Target, a DRTGG domain-containing protein from Bacillota: MVVNDLITILKGRCIASDSKINREIQYVFCCDTLKVVDDKASSDYAWVNSNVDKTSIDLAVKKSLSCIVIPYDITIEEDVIKYAEQNEIPIVSTGYCSYKVCSKIYEAFKERT

Starting minibinder: QIIFVSENADEVFEALLDILDEKNFYLTFMDIDPNANLAIVFFELDGKSGAIAVKGNYIGLYADDDDEEVLEEILEELEDEDDDDDEFFEIFTN

Predicted starting complex, target first:
């Protein structure tokens, strides 16, 4: 599964770093507690985050995350979008709520096994 | 805690997620690892919190000791959706 697959699965759009939508995703997690992300997340992770800021982008770079997913069409600041572009972190936005994001991704993973 | 055993664990998990959404629970944590055939979700509403964990055909529904009533509410919604099915699940509470 790559970032571009999430755009299709989640009926979403790429709002940052669309040149990186072929990055691999093997795991998906959601957590708003940055320490937990720092402890558990690593490469090949997609991070579902409803409160994306520049600190979130820094952490995504530190952990080499594959992308960030924003649920419920939450709007983020333009300077955060530009910061993600500069750091080459893809951001996928979707209208789905966090539970539907979980359900759609779980279904997609089960279909690939 | 409530533990389910079902040949249709994936459908039960998705139904549980739909129930959480309908009841406006907040998703506080999610981890999906398809290689381990494992999914875990933590949720909360009004200071009450719990978790769903799926491993193979087993589904666990958990809550903090003070919040076990939330599990019964969720289970009642799940049972109402499956009244006419031949699906079965075993309930074990602590």
């Amino acid at each position: 599964m790559v970032v571009n697959d999430l755009i299709t699965i989640l009926k979403g759009r790429c709002i940052a770093s669309d040149s990186k939508i072929n990055r691999e995703i093997q795991y998906v997690f959601c957590c708003d507690t940055l320490k937990v992300v720092d402890d558990k997340a690593s490469s090949d992770y997609a991070w579902v985050n409803s409160n994306v800021d520049k600190t979130s982008i820094d952490l995504a770079v530190k952990k080499s995350l594959s992308c960030i997913v924003i649920p419920y069409d939450i709007t983020i600041e333009e300077d955060v979008i530009k910061y993600a572009e500069q750091n080459e972190i893809p951001i996928v936005s979707t209208g789905y709520c966090s539970y539907k994001v979980c359900s759609k991704i779980y279904e997609a993973f089960k279909e690939r096994t | 805690q409530i533990i389910f055993v079902s040949e249709n664990a994936d459908e039960v998990f998705e139904a549980l997620l739909d129930i959480l959404d309908e009841k406006n629970f907040y998703l506080t944590f999610m981890d999906i690892d398809p290689n381990a055939n494992l999914a875990i979700v933590f949720f909360e509403l009004d200071g009450k919190s719990g978790a769903i964990a799926v491993k193979g055909n087993y589904i666990g529904l958990y809550a903090d000791d003070d919040d076990e009533e939330v599990l019964e509410e969720i289970l009642e919604e799940l049972e109402d959706e499956d009244d006419d099915d031949d699906e079965f699940f075993e309930i074990f509470t602590n």

The site combines a target strand around Val28 and Cys30 with a helix bearing Tyr99, Cys102, Tyr106 and Phe109. The binder pairs its second strand with that strand and rests its first helix against the target's helix. All structures and outcomes here are computed predictions, untested by experiment. Each round alters the template, the best design so far.

## Round 1

What does D10V/I32W do to the starting design?

Predicted binding is far weaker, with no reliable pose. The binder's Asp10 had bonded to the target's Tyr106 and Lys110, while strand residue Ile32 lay against target Cys102, Tyr106 and Phe109. Valine cannot make those polar bonds and tryptophan may be too bulky, so either could be responsible.

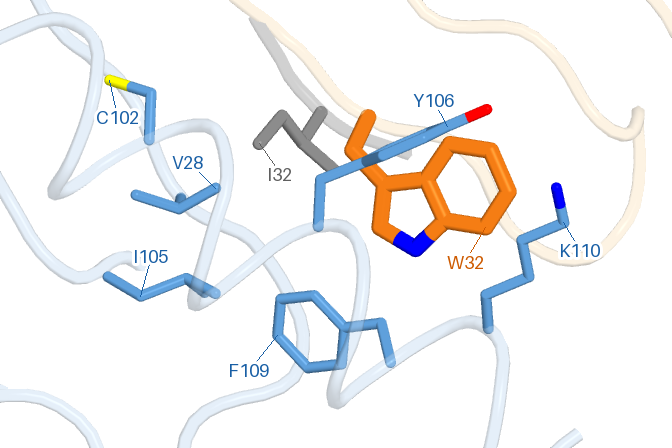
I32W near target Cys102, Tyr106 and Phe109, with the old side chain gray, the new one orange and target residues blue. Each close-up shows one of several predicted models, with close polar atoms joined by dashes; only those that persist from model to model count as bonds in the text.

## Round 2

How does D10S/A39L fare?

It underperforms in silico. Ser10, on the first helix, only grazes the target's Tyr106 and Lys110, giving up aspartate's hydrogen bond and salt bridge. Leu39, on the third strand, meets target Tyr106 as alanine did, apparently adding too little to compensate.

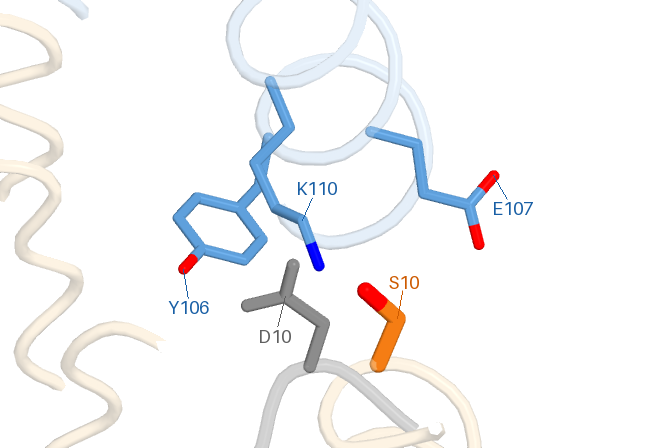
D10S beside target Tyr106, Glu107 and Lys110.

## Round 3

What follows from D21I/L27I/F29Y?

The modelled interaction gets weaker. On the binder's second strand, Ile27 loses leucine's contact with target Cys30 and its backbone hydrogen bond to target Tyr99. Tyr29 gains a hydrogen bond to target Lys40 but leaves Cys31, and Ile21 adds target Cys97. The losses at 27 are a plausible cause.

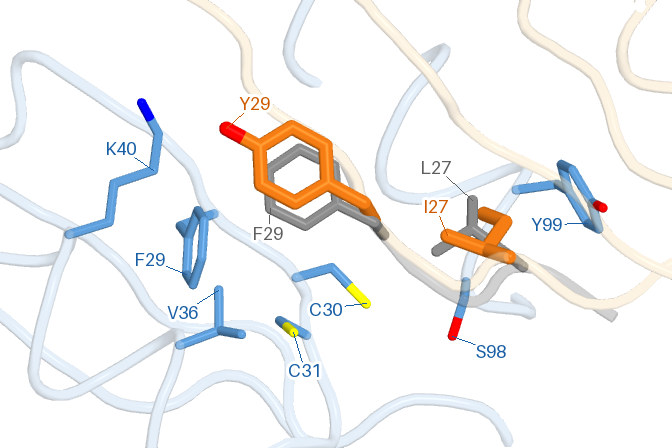
F29Y and L27I near target Cys30, Cys31, Lys40 and Tyr99.

## Round 4

And F25W/L27S/D31E?

This variant is predicted to bind worse. Ser27 keeps the backbone bond to the target's Tyr99 but no longer reaches Cys30 or Ser98, suggesting it is too small. Loop residue Trp25 adds a backbone bond to that tyrosine, and Glu31 meets target Phe29 as aspartate did.

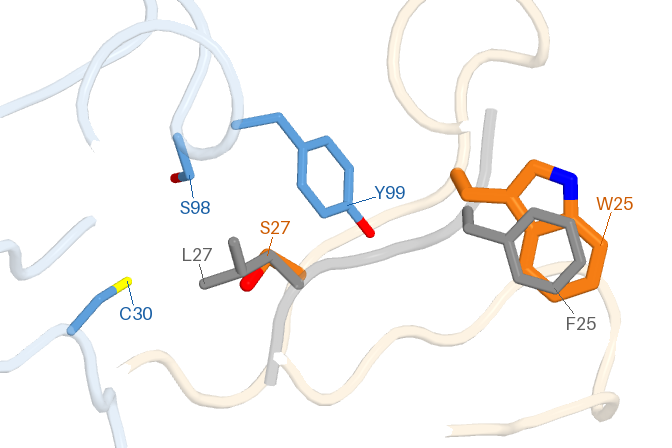
L27S and F25W near target Cys30, Ser98 and Tyr99.

## Round 5

Where does D10P/L27M/V54L lead?

Predicted binding is stronger, and this becomes the template. Flexible Met27 preserves leucine's contacts with target Cys30, Ser98 and Tyr99. On the fourth strand, Leu54 settles against target Tyr106, which valine only brushed, perhaps supplying the gain. Pro10 has no consistent contact, so aspartate's bonds appear dispensable here.

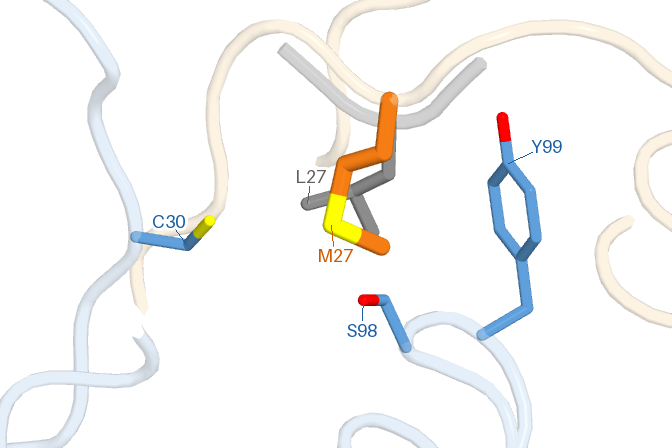
L27M beside target Cys30, Ser98 and Tyr99.

## Round 6

What does F29E do alone?

The design is predicted to bind more tightly and replaces the template. The binder's phenylalanine lay against target Cys31 and Lys40; glutamate touches target Phe29 and forms a salt bridge with Lys40. A negative charge probably suits that lysine better than an aromatic ring does.

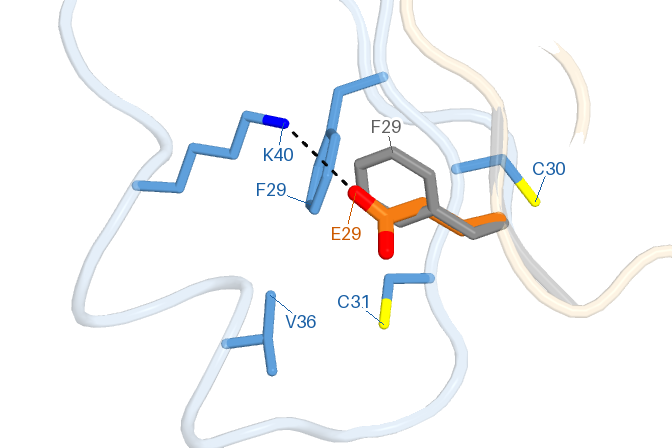
F29E near target Phe29, Cys31 and Lys40.

## Round 7

How about P10D/M27V/L54I?

The modelled interaction gets much weaker. Val27 loses target Cys30 and the backbone bond to Tyr99, just as isoleucine did, so branching near the backbone may fit poorly here. Asp10 touches target Lys110 without regaining its salt bridge, and Ile54 still meets target Tyr106.

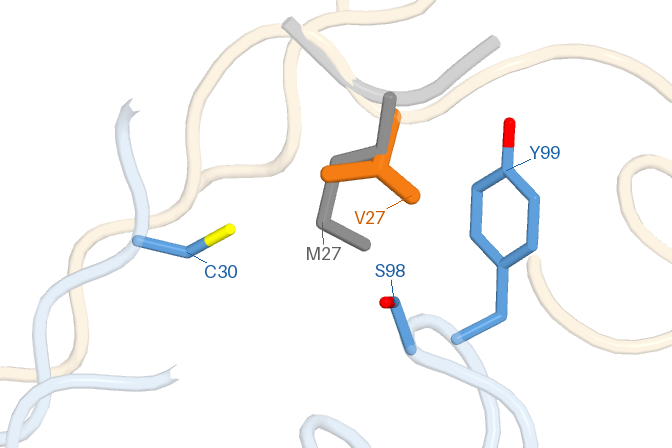
M27V beside target Cys30, Ser98 and Tyr99.

## Round 8

What comes of L17V/I32V?

The pair is predicted to bind far more weakly. On the first helix, Val17 keeps the target's Tyr99 but falls short of Cys102. Val32 retains its backbone bond to target Val28 and most of its packing, though not against Val28 itself. Both substitutions remove nonpolar bulk, and either could be costly.

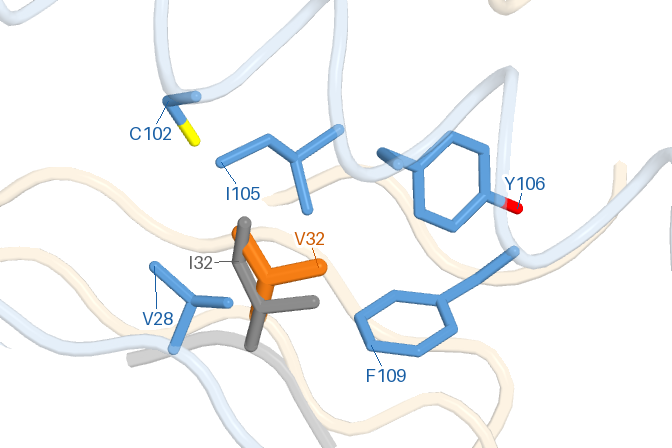
I32V among target Val28, Cys102, Tyr106 and Phe109.

## Round 9

What is the effect of F13Y/P34W/N35H?

Predicted binding is much weaker. Loop residue Trp34 spreads beyond proline's partner, target Phe109, to Met1, Gln26 and Arg112, among others, and His35 rests on target Gln26. However, the binder's Tyr13 and Leu17 both lose target Cys102. Disturbed central packing may outweigh the gains at the edge.

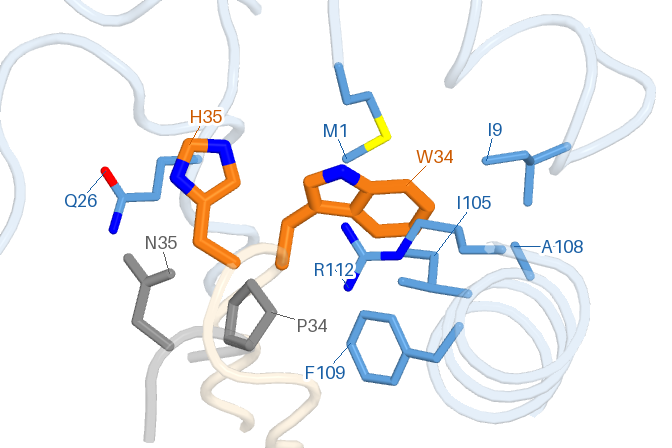
P34W and N35H near target Met1, Gln26, Phe109 and Arg112.

## Round 10

How does L20P/Y26I/D31L turn out?

It underperforms badly in silico and yields no dependable pose. In the template, Leu20 touches target Tyr99, Tyr26 hydrogen-bonds to target Asp32, and Asp31 pairs with target Lys40. The new side chains cannot form those polar bonds, and proline may also disrupt the first helix.

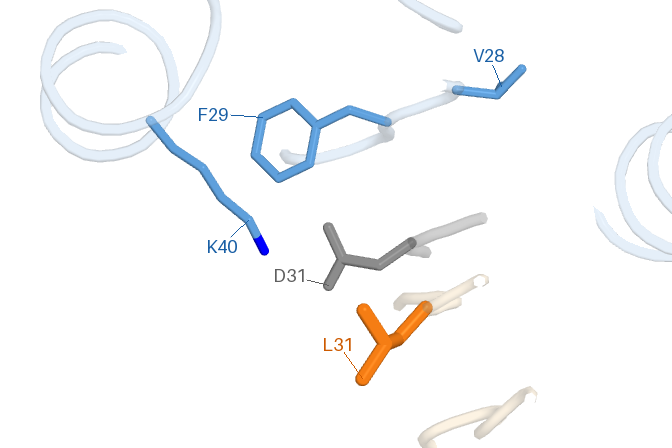
D31L, laid onto the earlier design's pose, near target Val28, Phe29 and Lys40.

## Round 11

What about L38K by itself?

It is predicted to bind worse. Leucine and lysine at this third-strand position both only skim the target's Tyr106, so the contacts do not explain the result.

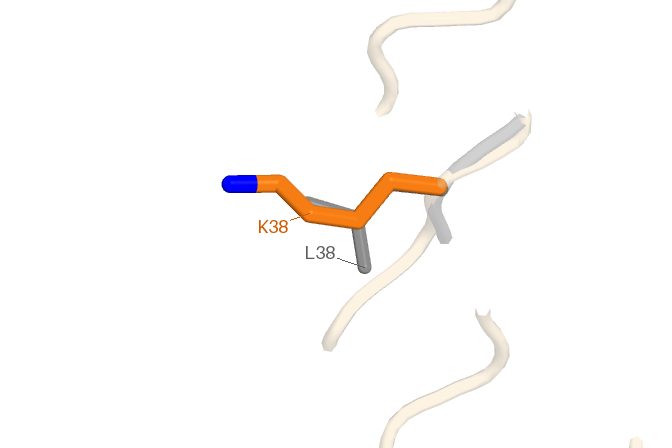
L38K, with no target residue close enough to be drawn.

## Round 12

What happens with P10F/I32V?

This pair outperforms the template in silico and takes its place. Phe10 lies against target Ser103, Tyr106 and Glu107, whereas proline hardly reached the target. Val32 keeps its backbone bond but sheds packing against target Val28 and Ile105. Since I32V also appears in round 8, the new ring is the likelier benefit, and L17V the likelier liability there.

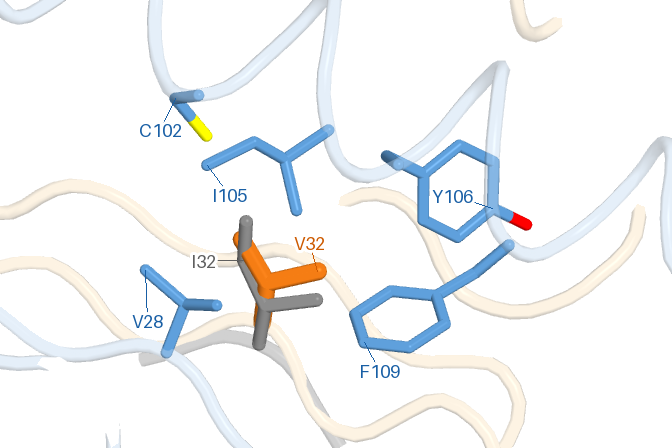
I32V near target Val28, Cys102, Ile105 and Phe109.

## Round 13

Where does M30L/P34I leave the design?

Predicted binding is far weaker. Leu30 maintains strand pairing with target Cys30 and adds Val28, but loses Val48, which the longer methionine reached. Ile34 gains contacts, including target Met1 and Ile25, while the binder's Leu17 loses target Cys102. As with Trp34, broader loop contact accompanies poorer central packing.

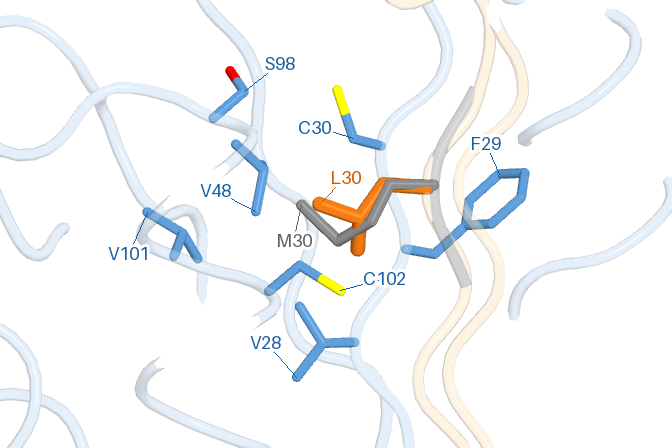
M30L among target Val28, Cys30, Val48 and Cys102.

## Round 14

What does L17I/D31E bring?

The modelled interaction gets much weaker. Ile17, like valine, misses the target's Cys102. Glu31 keeps the negative charge but trades aspartate's bonds to target Tyr27 and Lys40 for contact with Phe29. Side-chain shape and length may matter at both positions.

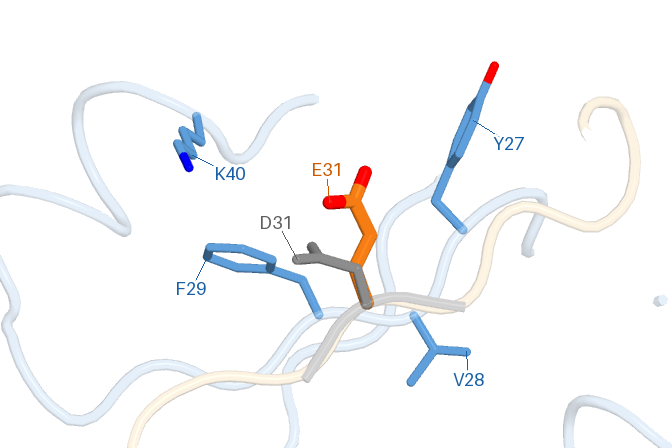
D31E near target Tyr27, Phe29 and Lys40.

## Round 15

How does D21I/D31F/N37I compare?

It is predicted to bind far worse. Phe31 lies against target Tyr27, Phe29 and Tyr45 but forfeits the salt bridge to Lys40. Third-strand Ile37 loses asparagine's hydrogen bond to target Lys110, and Ile21 adds target Tyr99. The extra nonpolar contact apparently cannot replace the polar bonds.

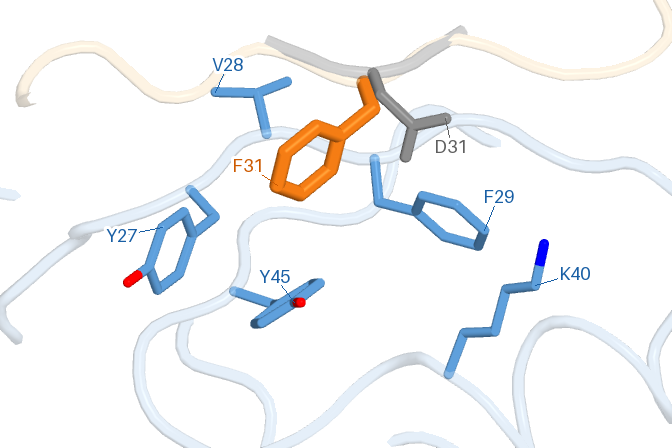
D31F near target Tyr27, Phe29, Lys40 and Tyr45.

## Round 16

What results from S6A/E14D/K55Q?

The design is predicted to bind more tightly and becomes the template. On the first helix, Asp14 keeps glutamate's salt bridge to target Lys100 and adds a hydrogen bond and packing with Ser103. Positions 6 and 55 make no lasting target contact before or after, so Asp14 is the likeliest contributor, though it is not tested alone.

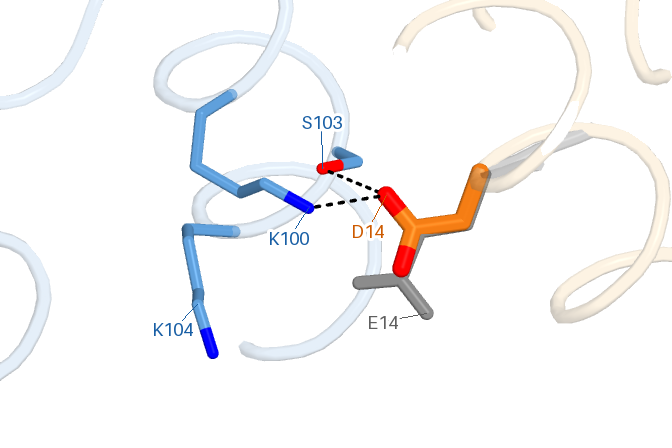
E14D beside target Lys100, Ser103 and Lys104.

## Round 17

What does F10Y/E29P/L54I do?

Predicted binding is far weaker, and no trustworthy pose emerges. The template's Phe10 and Leu54 both touch target Tyr106, and its Glu29 touches target Cys31. Proline could distort the pairing strand, but the other substitutions may share the blame.

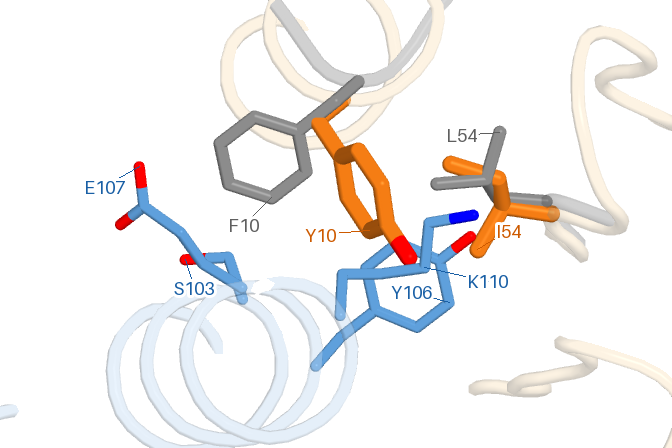
F10Y and L54I, laid onto the earlier design's pose, near target Ser103, Tyr106, Glu107 and Lys110.

## The resulting design

The best design comes from round 16: QIIFVAENAFEVFDALLDILDEKNFYMTEMDVDPNANLAIVFFELDGKSGAIALQGNYIGLYADDDDEEVLEEILEELEDEDDDDDEFFEIFTN

It carries S6A/D10F/E14D/L27M/F29E/I32V/V54L/K55Q and is predicted to bind far more tightly than the start, with a confidently modelled interface.

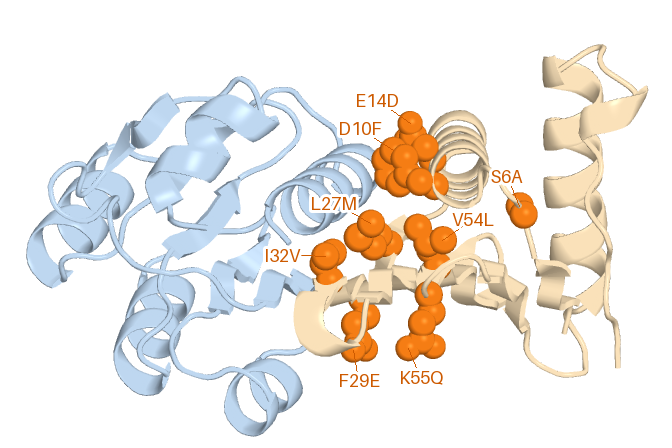
The final complex, with the target pale blue, the binder pale orange and side chains that differ from the start as orange spheres.

## What does this target want from a binder?

The predictions favor a strand that pairs with the target's Cys30 and Val28 through binder positions 30 and 32. Methionine suits 30, reaching target Val48, and valine or isoleucine suits 32. Methionine or leucine at 27 spans target Cys30 and Tyr99. Along the target's helix, the favored side chains are nonpolar: binder Phe13 and Leu17 against Cys102, and binder Phe10 and Leu54 against Tyr106.

Acidic residues are favored around this core, with binder Asp14 and Asp18 facing target Lys100, and binder Asp31 facing target Lys40. Glu29 is the only substitution to improve predicted binding on its own, although its salt bridge does not persist in the final model.

The predictions disfavor lysine at 38. From combined substitutions, they also caution against valine or isoleucine at 17 and 27, serine at 27, replacing Met30, Asp31 or Pro34, tryptophan at 32, and proline at 20 or 29.